# Substitutions in a minibinder against an Acidobacteriota YdhG-like protein

The site on this YdhG-like domain-containing protein, from unclassified Acidobacteriota, poses a mixed chemical problem. Aromatic and aliphatic side chains lie among lysines, histidines and loop backbone, so a partner must cover nonpolar surface while satisfying the polar groups it takes away from water. The binder is a helical miniprotein of 88 residues. All structures and binding effects described here are calculated, and none is measured.

Target sequence: MPTVEGREARVWIDEYVNKAGKLSGVAKMVRALVKKAVAGCEEYVNPWKIPTFDLNGPLCFYMVTKEHVIFGFMRGAMLRDPRELLEGTGKYLRHVKLRSAADVRRSEVRALLEQAAKLNRKEPVTGTKVQMKQSRAAGTRKNGRRATTPD

Starting binder: MDFEEELLKLFREAYGDKIEELFVDVLLDKIDEYGMETMLKVNKLVKDNREYAKKVLEKYKKKYPDDPKEAIAKTLKELVKKVKKEEE

The predicted pose of the binder on its target:
């Protein structure tokens, strides 16, 4: 499935969070938290149909299960997490499990998000190893080209 | 909504509704390891070849009867290998 961006993504995500049942409020709070805390981020829907935020590449995502809203960080392994809220065993991706409004309001959750945003601003995501978005952004190369133009 | 419906259906049929949290944990690790595109192809493989996928899961369920997390992880790993082999 292709990535969905812009107004179409916003409509899709509106429906997604509204249909989250008992977790609708929690999902809406995560969405609002990221939009408020991370200036310049853009929401989109990745090919897994998961609401995701871009900030110089994929930043974070959230997904609704029966019991939790999963709030994932694409570079979660790089974040300081003294309260050990993060779960996951891979090289990069970590997530926290949120069940209530109180969980979303924990200062440690915002601290993880702010660290993730700072990292993406400082070190844009140009690799493809952990991508929730289609490879369009990952196809950009920074290496110079040898120009052999006949001038 | 219908995130990973085919993969979740496979494991829910074998382990019941409570498996969802464990499945999501394992899935996120596999997306981290193999990438989104590969895991989307695994989901399609399960949709298109459900009986094959069930046989793979039953093998690992029998091998790890007290460890559903390991059974799911091994099942997904084998399905990734199948997807990559068919691409070659």
């Amino acid at each position: 499935m292709p990535t969905v961006e812009g107004r179409e993504a916003r409509v899709w995500i509106d429906e997604y969070v509204n249909k989250a049942g008992k977790l609708s409020g929690v999902a809406k709070m995560v969405r609002a938290l990221v939009k408020k805390a991370v200036a310049g981020c853009e929401e989109y829907v990745n090919p897994w149909k998961i609401p995701t935020f871009d900030l110089n590449g994929p930043l974070c995502f959230y997904m609704v299960t029966k019991e939790h809203v999963i709030f994932g960080f694409m570079r979660g392994a790089m974040l300081r997490d003294p309260r050990e809220l993060l779960e996951g065993t891979g090289k990069y991706l970590r997530h926290v499990k949120l069940r209530s409004a109180a969980d979303v309001r924990r200062s440690e959750v915002r601290a993880l998000l702010e660290q993730a945003a700072k990292l993406n601003r400082k070190e844009p995501v140009t690799g493809t190893k952990v991508q929730m978005k289609q490879s369009r952004a990952a196809g950009t190369r920074k290496n110079g080209r040898r120009a052999t133009t006949p001038d | 909504m219908d995130f990973e419906e085919e993969l979740l259906k496979l494991f829910r049929e074998a382990y019941g509704d409570k498996i969802e949290e464990l499945f999501v944990d394992v899935l996120l690790d596999k997306i981290d390891e193999y990438g989104m595109e590969t895991m989307l192809k695994v989901n399609k493989l399960v949709k298109d070849n459900r009986e094959y996928a069930k046989k793979v899961l039953e093998k690992y369920k029998k091998k790890y009867p007290d460890d559903p997390k390991e059974a799911i992880a091994k099942t997904l790993k084998e399905l990734v290998k199948k997807v990559k082999k068919e691409e070659e």

Initially, binder helix 2 lies across the target's strands, while residues from helices 1, 2 and 3 gather around target Trp48. Each step modifies the parent, meaning the best design so far.

## Step 1: p.Glu21Thr

The substitution p.Glu21Thr comes out ahead in the prediction and is carried forward. In helix 2, binder Glu21 hydrogen-bonds to target Thr65 and His68 and forms a salt bridge with Lys97. Threonine simply rests against His68. The lost bonds do not explain the gain, though they may poorly repay the cost of desolvating a flexible carboxylate.

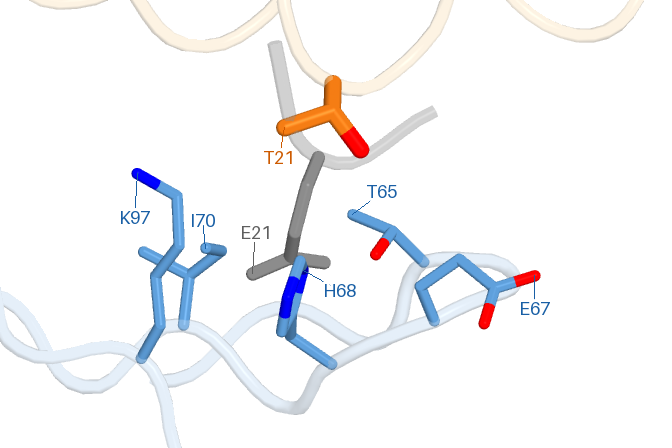
Binder p.Glu21Thr near target Thr65, His68 and Lys97, with the old side chain gray, the new one orange and target residues blue. These views use one predicted model apiece and draw its polar contacts as dashes; the description keeps to bonds found in a majority of the models.

## Step 2: p.Leu28Met and p.Ile31Val

With p.Leu28Met and p.Ile31Val in helix 2, predicted affinity decreases sharply, and the parent stays. Methionine keeps the leucine's contacts with target Phe61 and His95 and adds Leu93, but the shorter valine loses steady contact with target Trp48. Poorer coverage of the indole is a plausible cause, although either substitution could contribute.

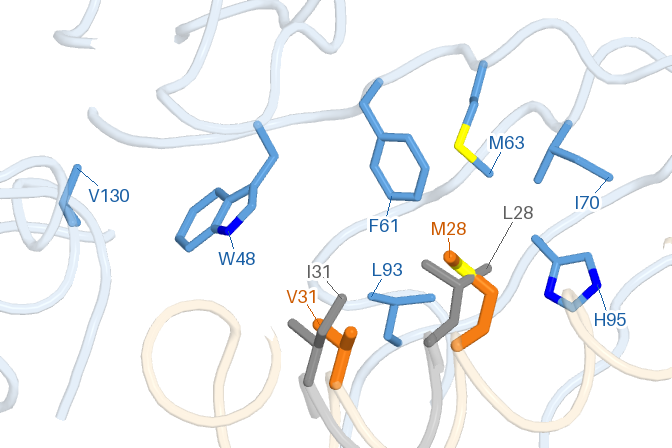
Binder p.Leu28Met and p.Ile31Val with target Trp48, Phe61, Leu93 and His95.

## Step 3: p.Phe3Pro and p.Glu4Val

Together, p.Phe3Pro and p.Glu4Val are predicted to stabilize the complex, and both are kept. Proline retains the phenylalanine's contact with target Trp48 and adds Lys49. Valine meets target Trp48 and Met63, where the parent's glutamate has no lasting partner. Proline often suits the start of a helix, as here, and valine supplies nonpolar surface, but their shares cannot be separated.

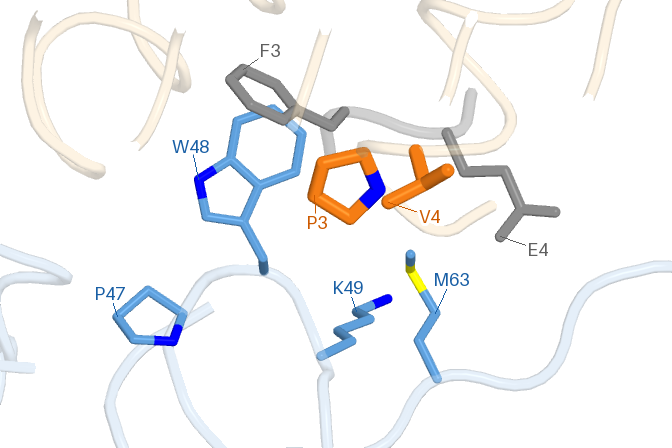
Binder p.Phe3Pro and p.Glu4Val beside target Trp48, Lys49 and Met63.

## Step 4: p.Asp25Leu

The p.Asp25Leu variant is predicted to bind much more weakly and is dropped. Binder Asp25, in helix 2, hydrogen-bonds to target His95 and pairs with Lys97. Leucine touches both but can make neither bond, and binder Leu28 trades target His95 for Met63. The polar interactions apparently outweigh any repulsion from nearby target Glu87.

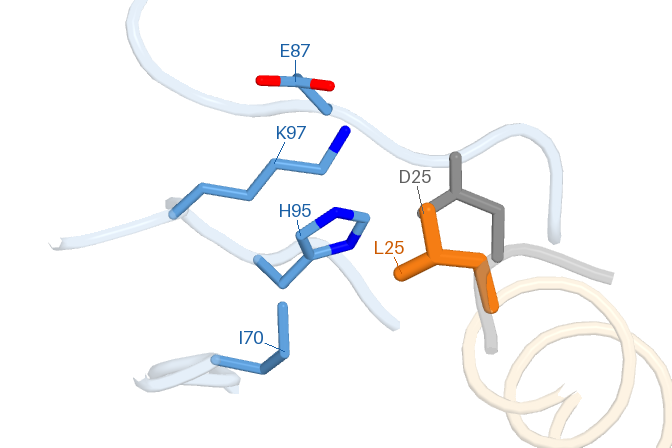
Binder p.Asp25Leu among target Glu87, His95 and Lys97.

## Step 5: p.Leu28Lys and p.Met39Leu

Combining p.Leu28Lys with p.Met39Leu ranks far worse, and neither is retained. In the parent, Leu28 lies against target Phe61 and His95, and Met39 of helix 3 against Trp48. The variant cannot be placed reliably, so its contacts are unknown. Burying a charge beside Phe61 is probably costly, but position 39 may also matter.

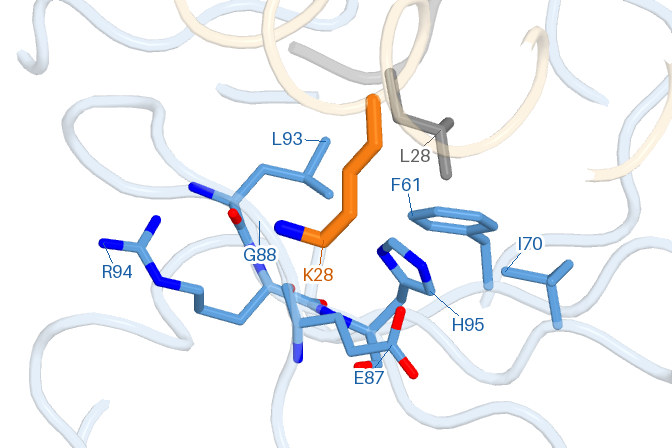
Binder p.Leu28Lys, laid onto the parent's pose, near target Phe61, Leu93 and His95.

## Step 6: p.Val24Glu, p.Leu28Gln and p.Met36Phe

The combination of p.Val24Glu, p.Leu28Gln and p.Met36Phe falls far behind in the prediction and is discarded. The original residues contact target Met63, Phe61 with His95, and Trp48 with Met132, respectively. Again no dependable binding geometry emerges. Two hydrophobic contacts turn polar and a rigid ring replaces a flexible chain, any of which could disturb the fit.

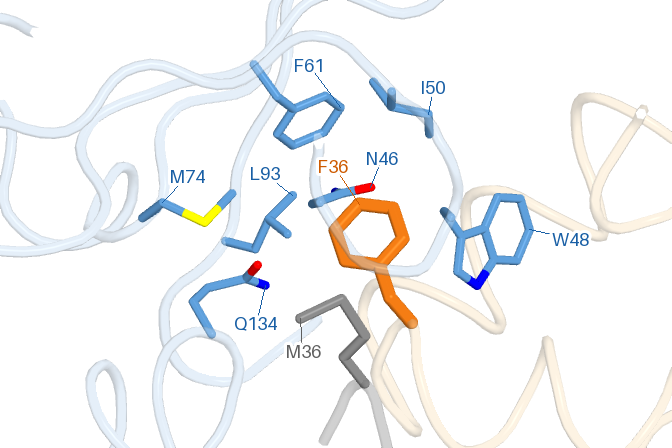
Binder p.Met36Phe with target Asn46, Trp48 and Phe61.

## Step 7: p.Met36Leu

Made alone, p.Met36Leu is predicted to destabilize the complex, so methionine remains. Both helix 3 residues touch target Trp48 and Met132 and keep a backbone hydrogen bond to Trp48. Elsewhere, binder Val24 loses target Met63. The local contacts offer no explanation, though a branched side chain may seat the binder differently.

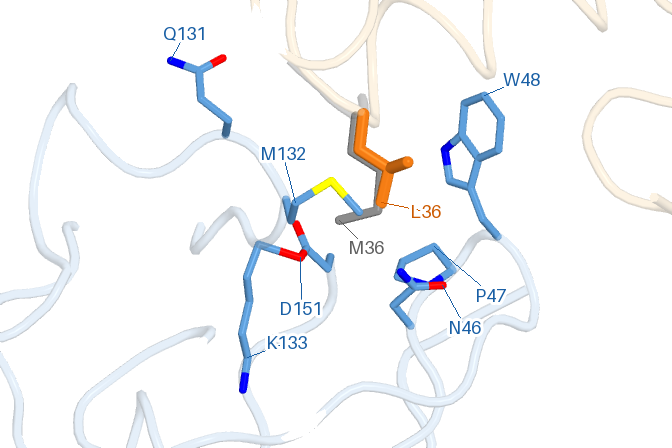
Binder p.Met36Leu near target Pro47, Trp48 and Met132.

## Step 8: p.Leu40Ile

Predicted affinity decreases with p.Leu40Ile, which is not adopted. Leucine in helix 3 spans target Pro47 and Trp48, whereas isoleucine reaches only Trp48. Binder Val24 and Met39 also lose target Met63 and Trp48, respectively. Because the residues are isomers, shape is the likely cause.

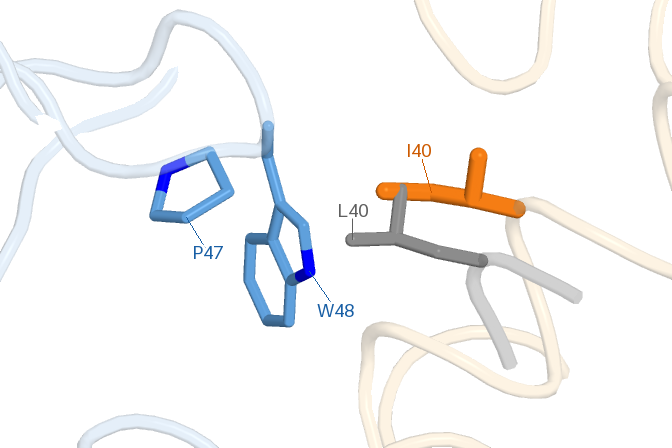
Binder p.Leu40Ile against target Pro47 and Trp48.

## Step 9: p.Asp2Ser, p.Leu22Ala and p.Lys77Arg

The variant with p.Asp2Ser, p.Leu22Ala and p.Lys77Arg ranks better and becomes the parent. In the binder's N-terminal loop, serine touches target Lys49 just as aspartate does. Positions 22 and 77, in helices 2 and 5, have no persistent target contact before or after. The contacts leave the gain unexplained.

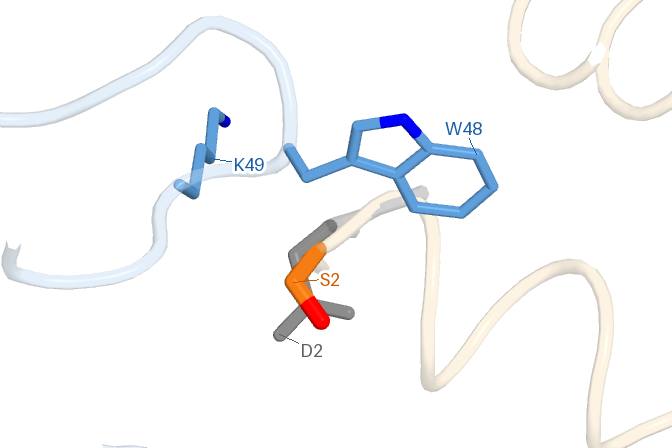
Binder p.Asp2Ser beside target Trp48 and Lys49.

## Step 10: p.Tyr34His

The substitution p.Tyr34His leaves predicted affinity essentially unchanged and is not kept. Tyrosine in helix 2 has no regular partner on the target, and histidine only grazes target Lys129 and Asp151. Although binder Met36 loses target Pro47, position 34 appears peripheral.

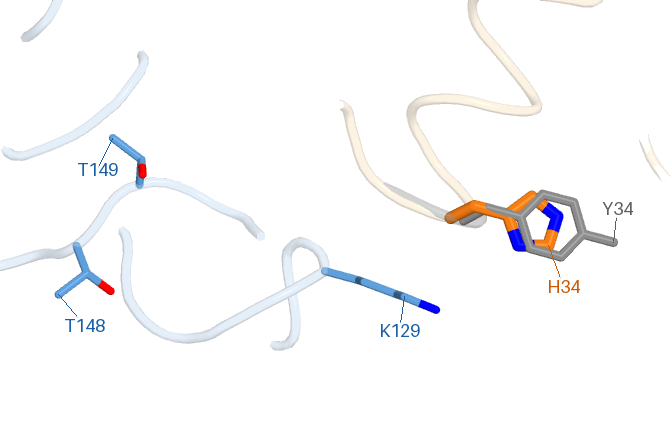
Binder p.Tyr34His near target Lys129, Thr148 and Thr149.

## Step 11: p.Val4Ile and p.Glu20Arg

The pair p.Val4Ile and p.Glu20Arg comes out behind in the prediction, and the parent stands. Isoleucine adds target Ile50 to the valine's contacts with Trp48 and Met63. Binder Glu20, in helix 2, lies against target Thr65 and hydrogen-bonds to the Lys66 backbone, while arginine merely brushes both. The lost bond may outweigh the added packing, but neither substitution is tested alone.

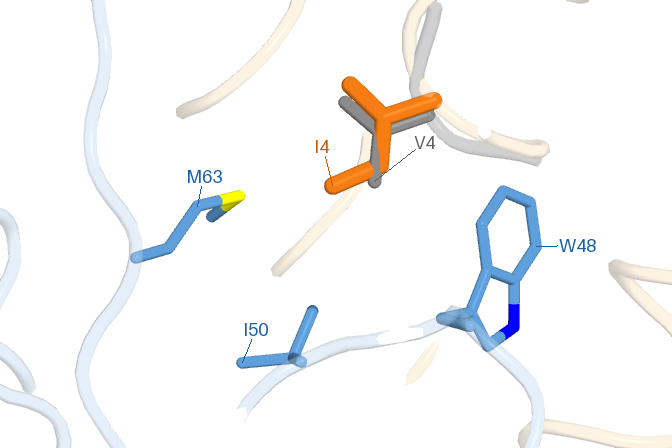
Binder p.Val4Ile with target Trp48, Ile50 and Met63.

## Step 12: p.Pro3Tyr and p.Thr21Glu

Introducing p.Pro3Tyr and p.Thr21Glu is predicted to destabilize the complex greatly, and both are rejected. Tyrosine keeps the proline's partners, target Trp48 and Lys49, and glutamate keeps target His68 while restoring the Lys97 salt bridge. However, the binder shifts, separating its Val4 from target Met63 and its Leu40 from Pro47. Both substitutions resemble reversals of earlier changes, and either may be responsible.

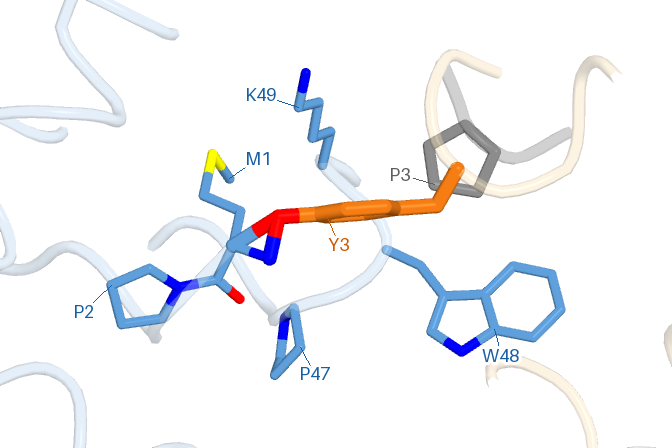
Binder p.Pro3Tyr beside target Pro47, Trp48 and Lys49.

## Step 13: p.Arg77Glu

With p.Arg77Glu the design ranks about the same, and arginine stays. Neither side chain engages the target consistently from helix 5, which probably explains why reversing the charge matters so little.

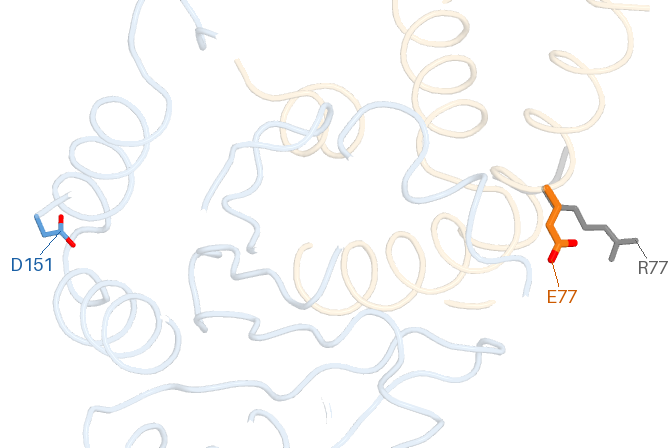
Binder p.Arg77Glu with target Asp151.

## Step 14: p.Ser2Ile, p.Glu6Asp and p.Glu33Arg

A variant carrying p.Ser2Ile, p.Glu6Asp and p.Glu33Arg is predicted to bind far more weakly and is set aside. Residue 2 moves from target Lys49 to Thr65, residue 6 remains out of contact, and residue 33 loses a faint touch on target Lys129. As the binder shifts, its Pro3, Val4 and Glu20 lose target Lys49, Met63 and Thr65, respectively. The larger residue 2 is a possible cause.

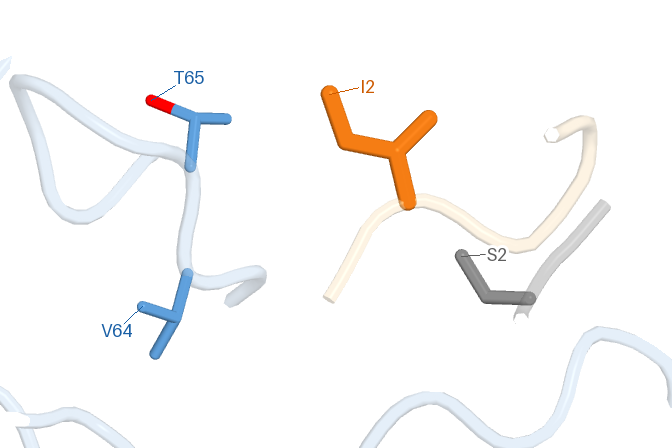
Binder p.Ser2Ile near target Val64 and Thr65, with the parent laid onto the new pose.

## Step 15: p.Leu40Ile

On the current parent, p.Leu40Ile ranks far worse, and leucine is retained. Isoleucine again holds target Trp48 but misses Pro47, and this time binder Val4 loses target Met63. The repeated result supports the inference that branching next to the backbone fits this spot poorly.

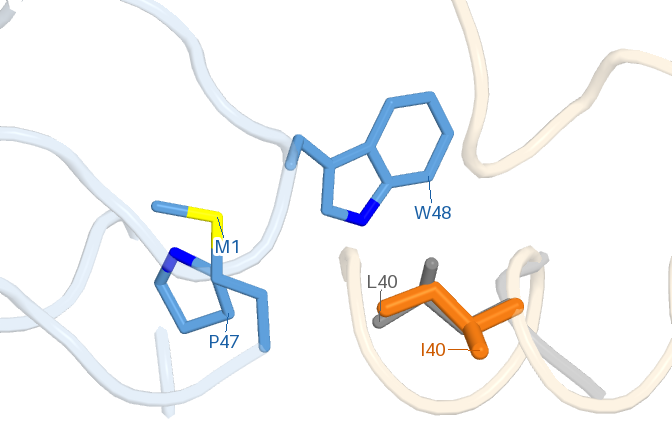
Binder p.Leu40Ile with target Met1, Pro47 and Trp48.

## Step 16: p.Ser2Tyr

Predicted affinity decreases steeply with p.Ser2Tyr, so serine stays. Tyrosine gives up the serine's contact with target Lys49 and only skims Val64 and Thr65. The binder moves, and its Pro3, Val4 and Leu40 lose target Lys49, Met63 and Pro47, respectively. Together with step 14, this suggests that bulk at position 2 dislodges the N-terminus.

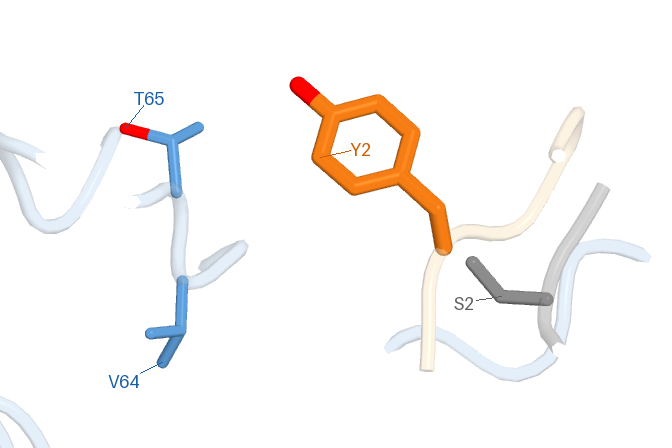
Binder p.Ser2Tyr near target Val64 and Thr65, with the parent laid onto the new pose.

## The resulting design

The best design comes from step 9 and carries p.Asp2Ser, p.Phe3Pro, p.Glu4Val, p.Glu21Thr, p.Leu22Ala and p.Lys77Arg. It ranks far better than the starting binder, and its interface is predicted with confidence.

Final binder: MSPVEELLKLFREAYGDKIETAFVDVLLDKIDEYGMETMLKVNKLVKDNREYAKKVLEKYKKKYPDDPKEAIAKTLRELVKKVKKEEE

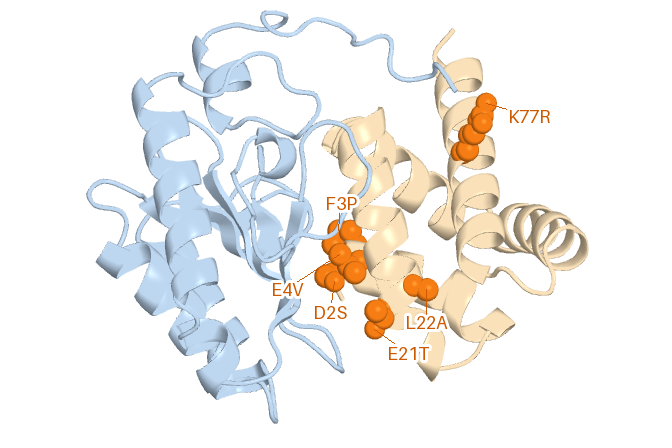
The whole final complex, with the target pale blue, the binder pale orange and side chains that differ from the start as orange spheres.

## What the target asks of a binder

The predictions favor a closely fitted nonpolar shell around target Trp48, built from binder Pro3, Val4, Leu27, Ile31, Met36, Met39 and Leu40. Methionine is preferred to leucine at position 36, and leucine to isoleucine at 40. Binder Val4 and Leu28 extend this surface to target Met63 and Phe61. Every variant replacing Leu28 fares far worse in the prediction, although each carries other substitutions.

Among polar contacts, the predictions favor binder Asp25 facing target His95 and Lys97, a small neutral threonine at 21 and, less certainly, glutamate at 20. Binder Asp29 and Asp32 hydrogen-bond to the target loop from Thr89 to Leu93, but are never varied. Binder positions 34 and 77 tolerate the replacements tried.

The predictions argue against bulk at binder position 2, loss of the carboxylate at 25 and, probably, polar side chains at 28. They also caution against assuming that one hydrophobic residue can stand in for another around target Trp48.